# A three-helix minibinder against a bacterial glycosyltransferase

The target was a bacterial UDP-N-acetylglucosamine-peptide N-acetylglucosaminyltransferase, possibly a single domain of the enzyme. The binding site spanned several helices and a C-terminal loop, mixing aromatic side chains, methionines and charged residues.

Target sequence: MILDVISLSRSLVDDAWNNPEKWEANFASAQALLSKALVESPGNVLALTCLGAVLSDQGKHKEAASVLKRAVELGSTDRNTFFNLGVATMNFGSRAKAMSAFRGAEGLQASPLSWPAYFDAQAH

Starting binder, 88 residues: MNEIGEKYIKRYERQLEEFREAREKVEEENKEDDEEYREKIRFLKRMEEILEKIIESIEESAKTGPLDEDTIQRIMLRVAIRILEEDD

Backbone model:
């Protein structure tokens, strides 16, 4: 069930990249699906990692960093947890914290179901 | 270059153009005396450098074998770390 939510959320994000007019609606849907799944399973590291990517790409960089830090605190070994934290932190100008997060990603493997966040040109 | 590589190059090229446009817009303000202006320009140029290198590295990796998501994500990470390490 949670894996289906993550897969659907990934499909919504990929569709938004291919159909920019759907960007806001698809990201809002993905955010809602992942948030609901986390109400039912609050410690799910994979869902936190994916929600962090969604929030970061919506421009909600501080919220993204918060959920990604939670995933780190829960013991995530997913490269995307740390990479997405680095991106979210970089997006609001904290280079030192971004570097620390990126270094935490070195040597890890990504979950096959998570995905990376992207940098935001409008963050500064 | 396969479909995975084309997907990511297209996304990073879009990002790179967005950063270039943002930098050009900030440069039109021409606030050389303002430290916040200089920091913003430095940041935007840094991000352009990262994105340019990611695209180059993906293209180079495609010459030695088919690309997959893991390889591209490792390139993203390695490039970001290396360029950020070059800061003073």
């Amino acid at each position: 069930m949670i894996l289906d939510v993550i897969s659907l959320s990934r499909s919504l994000v990929d569709d938004a990249w291919n159909n920019p007019e759907k960007w806001e609606a698809n990201f809002a849907s993905a955010q809602a699906l992942l948030s609901k799944a986390l109400v039912e399973s609050p410690g799910n590291v994979l869902a936190l990692t994916c929600l962090g990517a969604v929030l970061s790409d919506q421009g909600k960089h501080k919220e993204a960093a918060s959920v990604l830090k939670r995933a780190v605190e829960l013991g995530s070994t997913d490269r995307n947890t740390f990479f997405n934290l680095g991106v979210a932190t970089m997006n609001f100008g904290s280079r030192a914290k971004a570097m620390s997060a990126f270094r935490g990603a070195e040597g890890l493997q990504a979950s096959p179901l998570s995905w990376p966040a992207y940098f935001d040109a409008q963050a500064h | 270059m396969n479909e995975i590589g084309e997907k990511y190059i297209k996304r990073y090229e879009r990002q790179l153009e967005e950063f270039r446009e943002a930098r050009e817009k900030v440069e039109e303000e021409n606030k050389e005396d303002d430290e916040e202006y200089r920091e913003k320009i430095r940041f935007l140029k840094r991000m352009e450098e990262i994105l340019e290198k990611i695209i180059e590295s993906i293209e180079e990796s495609a010459k030695t074998g088919p690309l997959d998501e893991d390889t591209i994500q490792r390139i993203m990470l390695r490039v970001a770390i290396r360029i950020l390490e070059e800061d003073d």

All structures and outcomes here came from computational prediction, and none from experiment. Each mutant of the binder was built on and compared with the reference, the best design up to that point.

## Helix 1 and the target's Trp17 and Tyr118

With p.Tyr8Met/p.Phe19Met, computed binding went down sharply. Binder Tyr8 had only grazed target Pro116 and Tyr118, and methionine found no stable partner. Met19 kept target Asp120 and Ala121 but lost Phe119, and binder Arg11 lost its salt bridge to target Asp14. Neither mutation could be blamed alone.

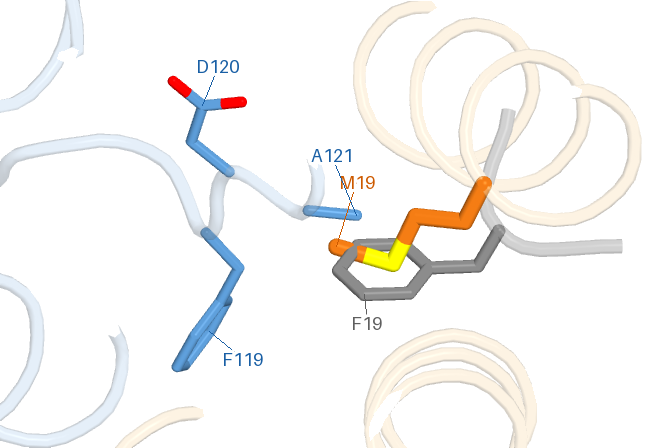
Binder p.Phe19Met beside target Phe119, Asp120 and Ala121, with the old side chain gray, the new one orange and target residues blue. In every panel, a dashed line is a polar contact in that particular model; the text goes by what most predictions agree on, which may be fewer bonds.

The mutant p.Tyr8Trp/p.Tyr12Trp was predicted to weaken binding. Trp8 packed against target Pro116, and Trp12 added Phe119 to the existing Tyr118 contact. However, binder Met76 lost target Pro116 and other helix 3 contacts slipped, so the larger rings may have gained their packing at that helix's expense.

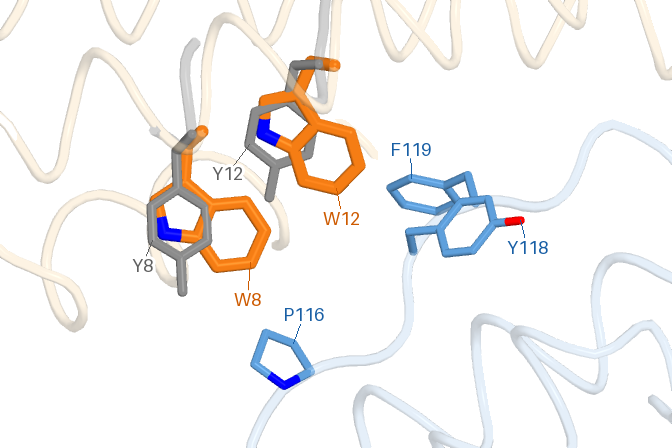
Binder p.Tyr8Trp/p.Tyr12Trp with target Pro116, Tyr118 and Phe119.

Next, p.Arg11Thr/p.Arg14Leu was predicted to be deleterious. Binder Arg11 had formed a salt bridge with target Asp14, hydrogen-bonded to Tyr118 and lain against Trp17 and Tyr118. Threonine kept only the Tyr118 packing, while Leu14 lost the old arginine's contact with target Trp17. Arginine probably suited this patch because it can stack on rings while offering a charged tip.

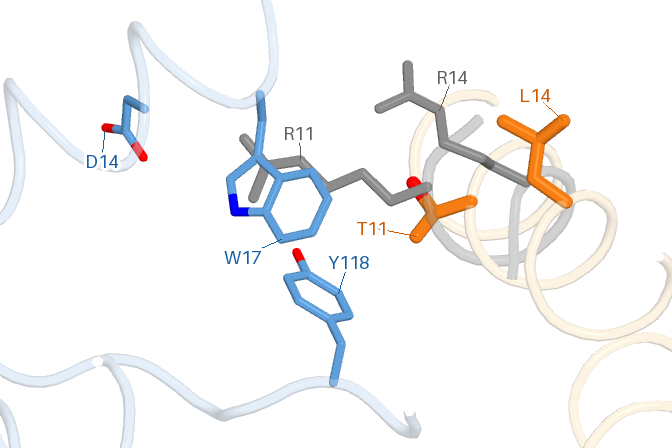
Binder p.Arg11Thr/p.Arg14Leu with target Asp14, Trp17 and Tyr118.

## Across the three-helix face

The pair p.Gln15Trp/p.Ile81Tyr was predicted to weaken binding greatly. Trp15 preserved glutamine's hydrogen bond to the target Phe119 backbone and added aromatic packing. On helix 3, Ile81 had nestled among target Met99, Phe102, Arg103 and Glu106, whereas tyrosine touched only Met99. Binder Glu85 also lost its salt bridge to target Arg103. Either ring may have been too bulky.

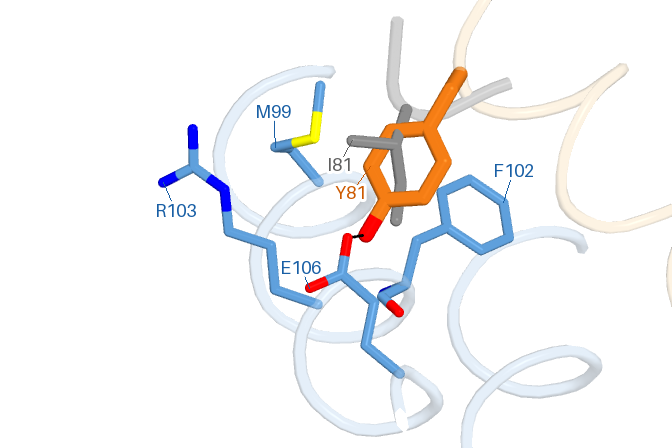
Binder p.Ile81Tyr with target Met99, Phe102, Arg103 and Glu106.

Computed binding fell with p.Met47Ala/p.Arg74Gln. Met47, on helix 2, had packed against target Met90 and Phe119, and alanine reached neither. Gln74 stayed against target Arg79 without the former clash of positive charges, which left lost hydrophobic packing as the likelier cause.

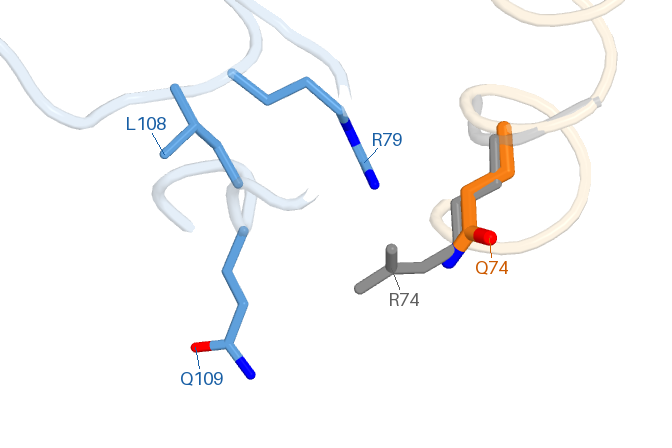
Binder p.Arg74Gln with target Arg79, Leu108 and Gln109.

The mutant p.Ala22Ile/p.Arg74Gly was predicted to be neutral. Isoleucine, like alanine, merely brushed target Ala121 and Gln122. Glycine removed both the repulsion and most of the packing against target Arg79, effects that may have cancelled.

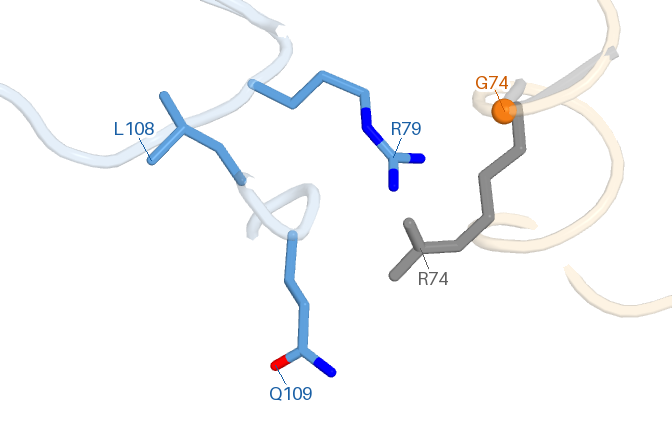
Binder p.Arg74Gly with target Arg79, Leu108 and Gln109.

For p.Arg11Gln/p.Asp70Glu, computed binding went down. Glu70 retained aspartate's salt bridge to target Arg79. Gln11 kept the hydrogen bond and packing with target Tyr118 but lost Asp14 and Trp17, again suggesting that arginine's charge and reach mattered.

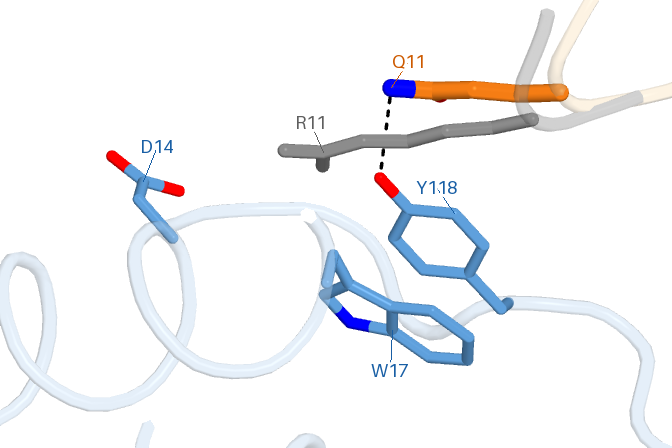
Binder p.Arg11Gln with target Asp14, Trp17 and Tyr118.

On helix 3, p.Leu84Tyr/p.Glu85Ile was predicted to be strongly deleterious. Leu84 had sat among target Met90, Arg95, Met99 and Phe102, and tyrosine lost Met99 and Phe102. Ile85 still touched target Met99 but could not replace the salt bridge to Arg103. Even helix 1 lost contacts with target Tyr118, hinting that the whole binder had shifted.

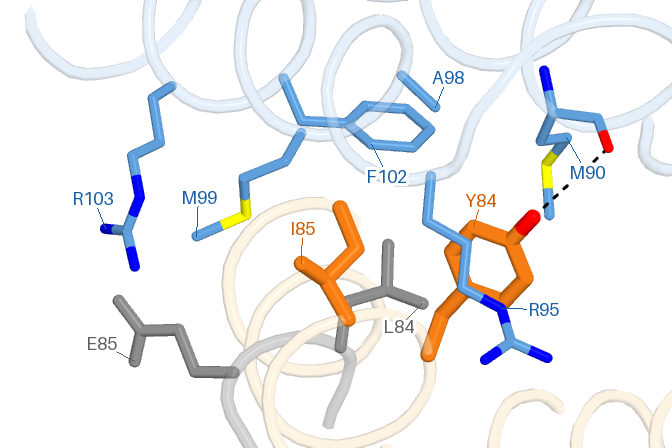
Binder p.Leu84Tyr/p.Glu85Ile with target Met90, Arg95, Ala98, Met99, Phe102 and Arg103.

Computed binding dropped steeply with p.Arg14Lys/p.Gln15Glu. Lysine did not maintain arginine's packing on target Trp17. Glu15 stayed on target Tyr118 but lost the hydrogen bond to the Phe119 backbone and brought a negative charge near Asp120. Glutamate's side chain normally cannot donate a hydrogen bond, so both its charge and its bonding looked ill suited.

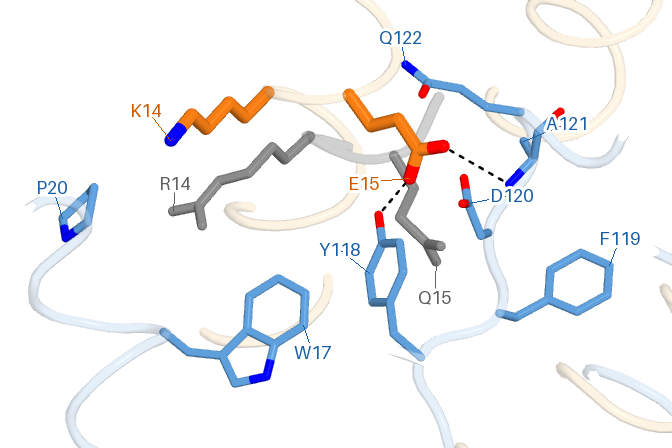
Binder p.Arg14Lys/p.Gln15Glu with target Trp17, Pro20, Tyr118, Phe119, Asp120, Ala121 and Gln122.

The mutant p.Lys7Met/p.Gln15Lys was predicted to strengthen binding, and it became the reference. Met7 made no lasting contact but removed a positive charge near target Arg10. Lys15 lacked glutamine's backbone hydrogen bond in this model, yet packed on target Trp17 as well as Tyr118. Reduced repulsion, a cation beside aromatic rings, or both could have helped.

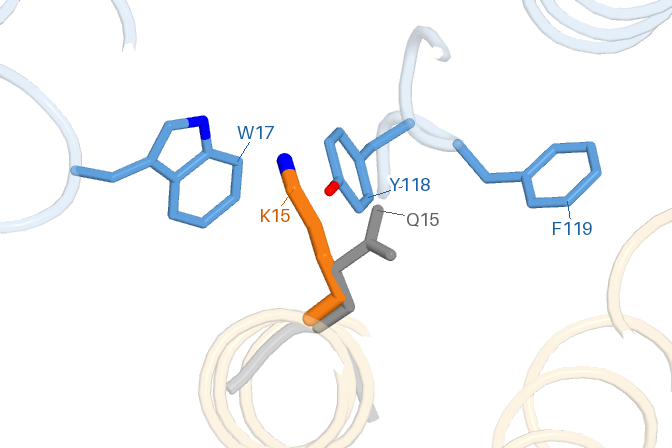
Binder p.Gln15Lys with target Trp17, Tyr118 and Phe119.

## Helix 3 around the target's Phe83 and Phe102

With p.Ala22Thr/p.Leu77Asn, computed binding barely moved. Leu77 had packed on target Arg79, Phe83, Phe102, Ala105 and Glu106. Asparagine kept the phenylalanines and hydrogen-bonded to the Phe102 backbone, perhaps offsetting the lost packing. Thr22 turned a glancing contact into packing on target Ala121 and a hydrogen bond to Gln122.

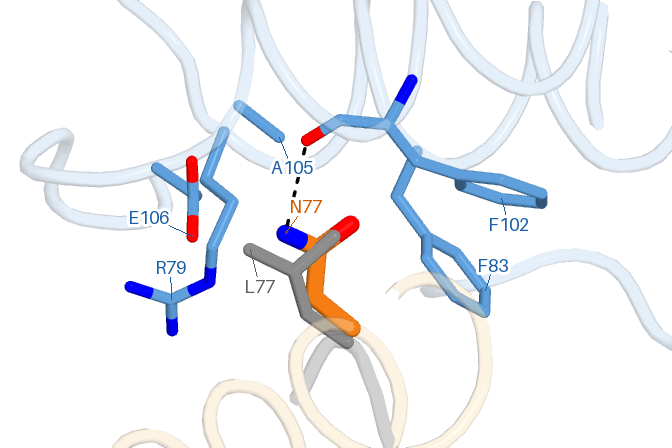
Binder p.Leu77Asn with target Arg79, Phe83, Phe102, Ala105 and Glu106.

The combination p.Arg42Glu/p.Leu77Asn was also predicted to be neutral. Binder position 42 had no stable target contact with either charge, and Asn77 repeated its packing and hydrogen bond. This supported the idea that asparagine was tolerated without help from Thr22.

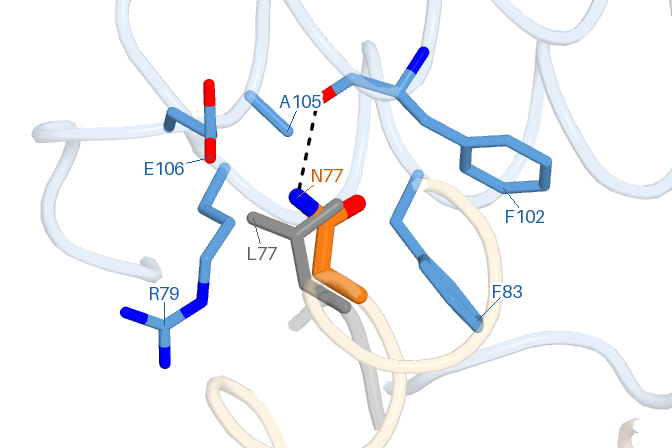
Binder p.Leu77Asn, from the mutant also carrying p.Arg42Glu, with target Arg79, Phe83, Phe102, Ala105 and Glu106.

For p.Leu77Lys/p.Asp88Thr, computed binding went far down. Of leucine's target partners, lysine kept only Phe83, and it made no compensating hydrogen bond. Thr88 just skimmed target Arg95, where aspartate had made no regular contact. A charge in this largely hydrophobic patch was the more plausible cause, although it was not tested alone.

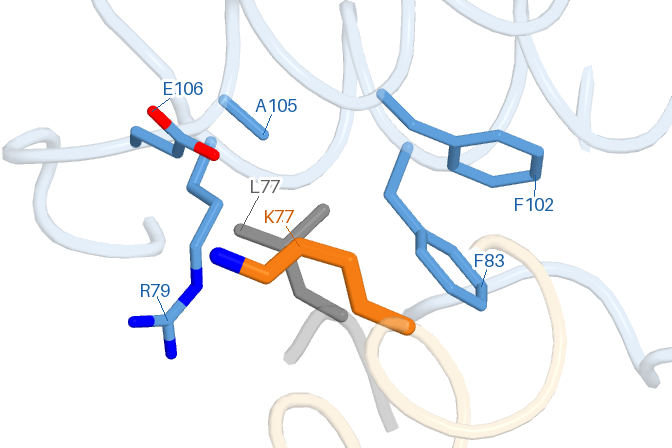
Binder p.Leu77Lys with target Arg79, Phe83, Phe102, Ala105 and Glu106.

The pair p.Phe19Met/p.Ile81Val left computed binding about level. Met19 again lost target Phe119, but binder Ile50 and Leu51 now packed on that ring. Val81 kept only target Met99, just as tyrosine had, so those lost contacts alone could not explain the tyrosine mutant's drop. The result also cast suspicion on p.Tyr8Met in the first mutant, though the reference had since changed.

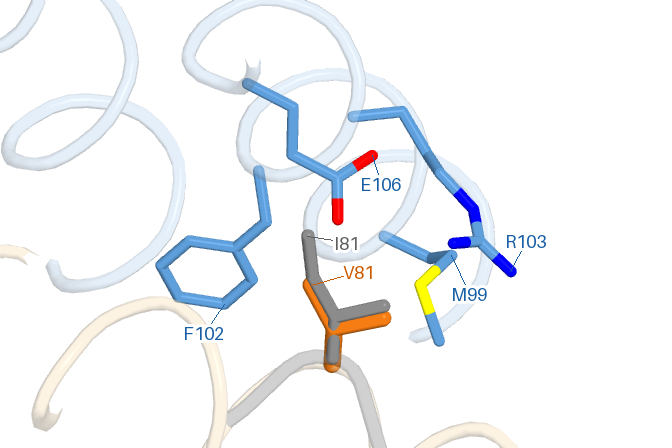
Binder p.Ile81Val with target Met99, Phe102, Arg103 and Glu106.

## The target's C-terminal loop and the interface edges

Computed binding went up with p.Lys40Arg/p.Met47Val, and both mutations were carried into a new reference. Arg40 packed on target His124, as lysine had. Val47 gave up target Met90 but, unlike alanine, held Phe119. Binder Phe43 gained target Asn91 and Ala123, and binder Leu44 reached target Ala121. Helix 2 may have settled more closely against the loop, though neither mutation could be credited separately.

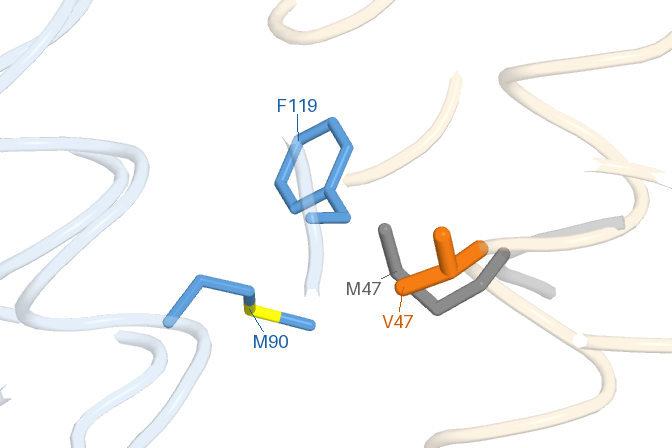
Binder p.Met47Val with target Met90 and Phe119.

The mutant p.Arg74Gln/p.Met76Phe was predicted to be neutral. Gln74 shed the repulsion with target Arg79, but also most packing there and a hydrogen bond to the Leu108 backbone. Phe76 kept target Phe83 and exchanged Pro116 for Phe102 and Phe119. The added aromatic contacts brought no net predicted gain.

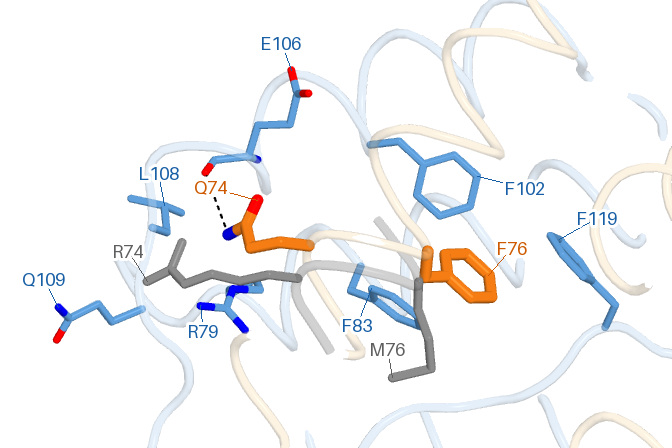
Binder p.Arg74Gln/p.Met76Phe with target Arg79, Phe83, Phe102, Glu106, Leu108, Gln109 and Phe119.

The pair p.Arg40Tyr/p.Glu69Lys was predicted to weaken binding. Tyr40 retained target His124 and hydrogen-bonded to the Ala121 backbone, but binder Phe43 lost target Asn91 and His124. Lys69 traded glutamate's salt bridge with target Arg10 for hydrogen bonds to the Pro112 and Ser114 backbone. The new bonds apparently did not make up for these losses.

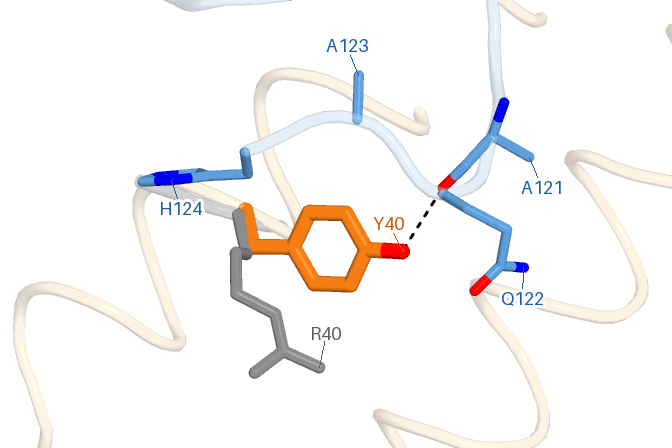
Binder p.Arg40Tyr with target Ala121, Gln122, Ala123 and His124.

## The whole complex

The best design carried p.Lys7Met/p.Gln15Lys/p.Lys40Arg/p.Met47Val. It was predicted to bind far better than the start, with a confidently modelled interface in which Lys15 also hydrogen-bonded to the target Phe119 backbone.

Final binder: MNEIGEMYIKRYERKLEEFREAREKVEEENKEDDEEYRERIRFLKRVEEILEKIIESIEESAKTGPLDEDTIQRIMLRVAIRILEEDD

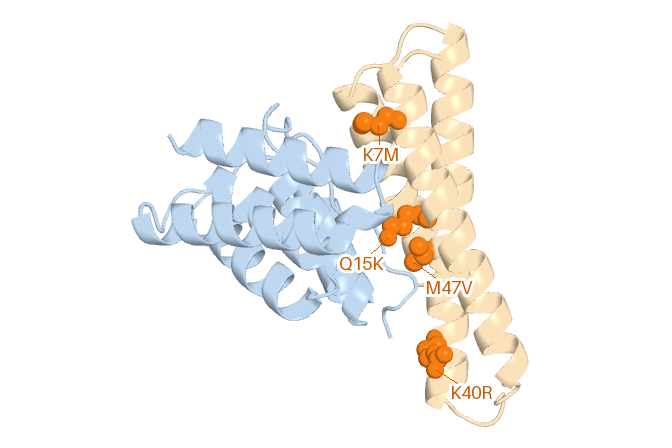
The final complex, with the target pale blue, the binder pale orange and side chains differing from the start as orange spheres.

## What this target wants from a binder

On binder helix 1, the predictions favored long, positive side chains: Arg11, Arg14 and Lys15, against target Trp17 and Tyr118, with Arg11 also pairing with target Asp14. They favored keeping binder Tyr8 and Tyr12, and possibly an uncharged position 7 near target Arg10.

On helix 2, they favored Arg40 and Phe43 against target His124, and a compact hydrophobic residue at 47 that still reached target Phe119. On helix 3, they favored aliphatic residues at 81 and 84 facing target Met99 and its neighbors, with leucine or asparagine at 77. The acidic binder residues Glu69, Asp70 and Glu85 paired with target Arg10, Arg79 and Arg103, respectively. Binder positions 22, 42 and 74 appeared permissive.

Since mutations came in pairs, the warnings remained inferences. The predictions disfavored shorter, uncharged residues at binder position 11, glutamate at 15, alanine at 47, lysine at 69 or 77, loss of the acid at 85, and bulkier rings at 8, 12, 15, 81 or 84.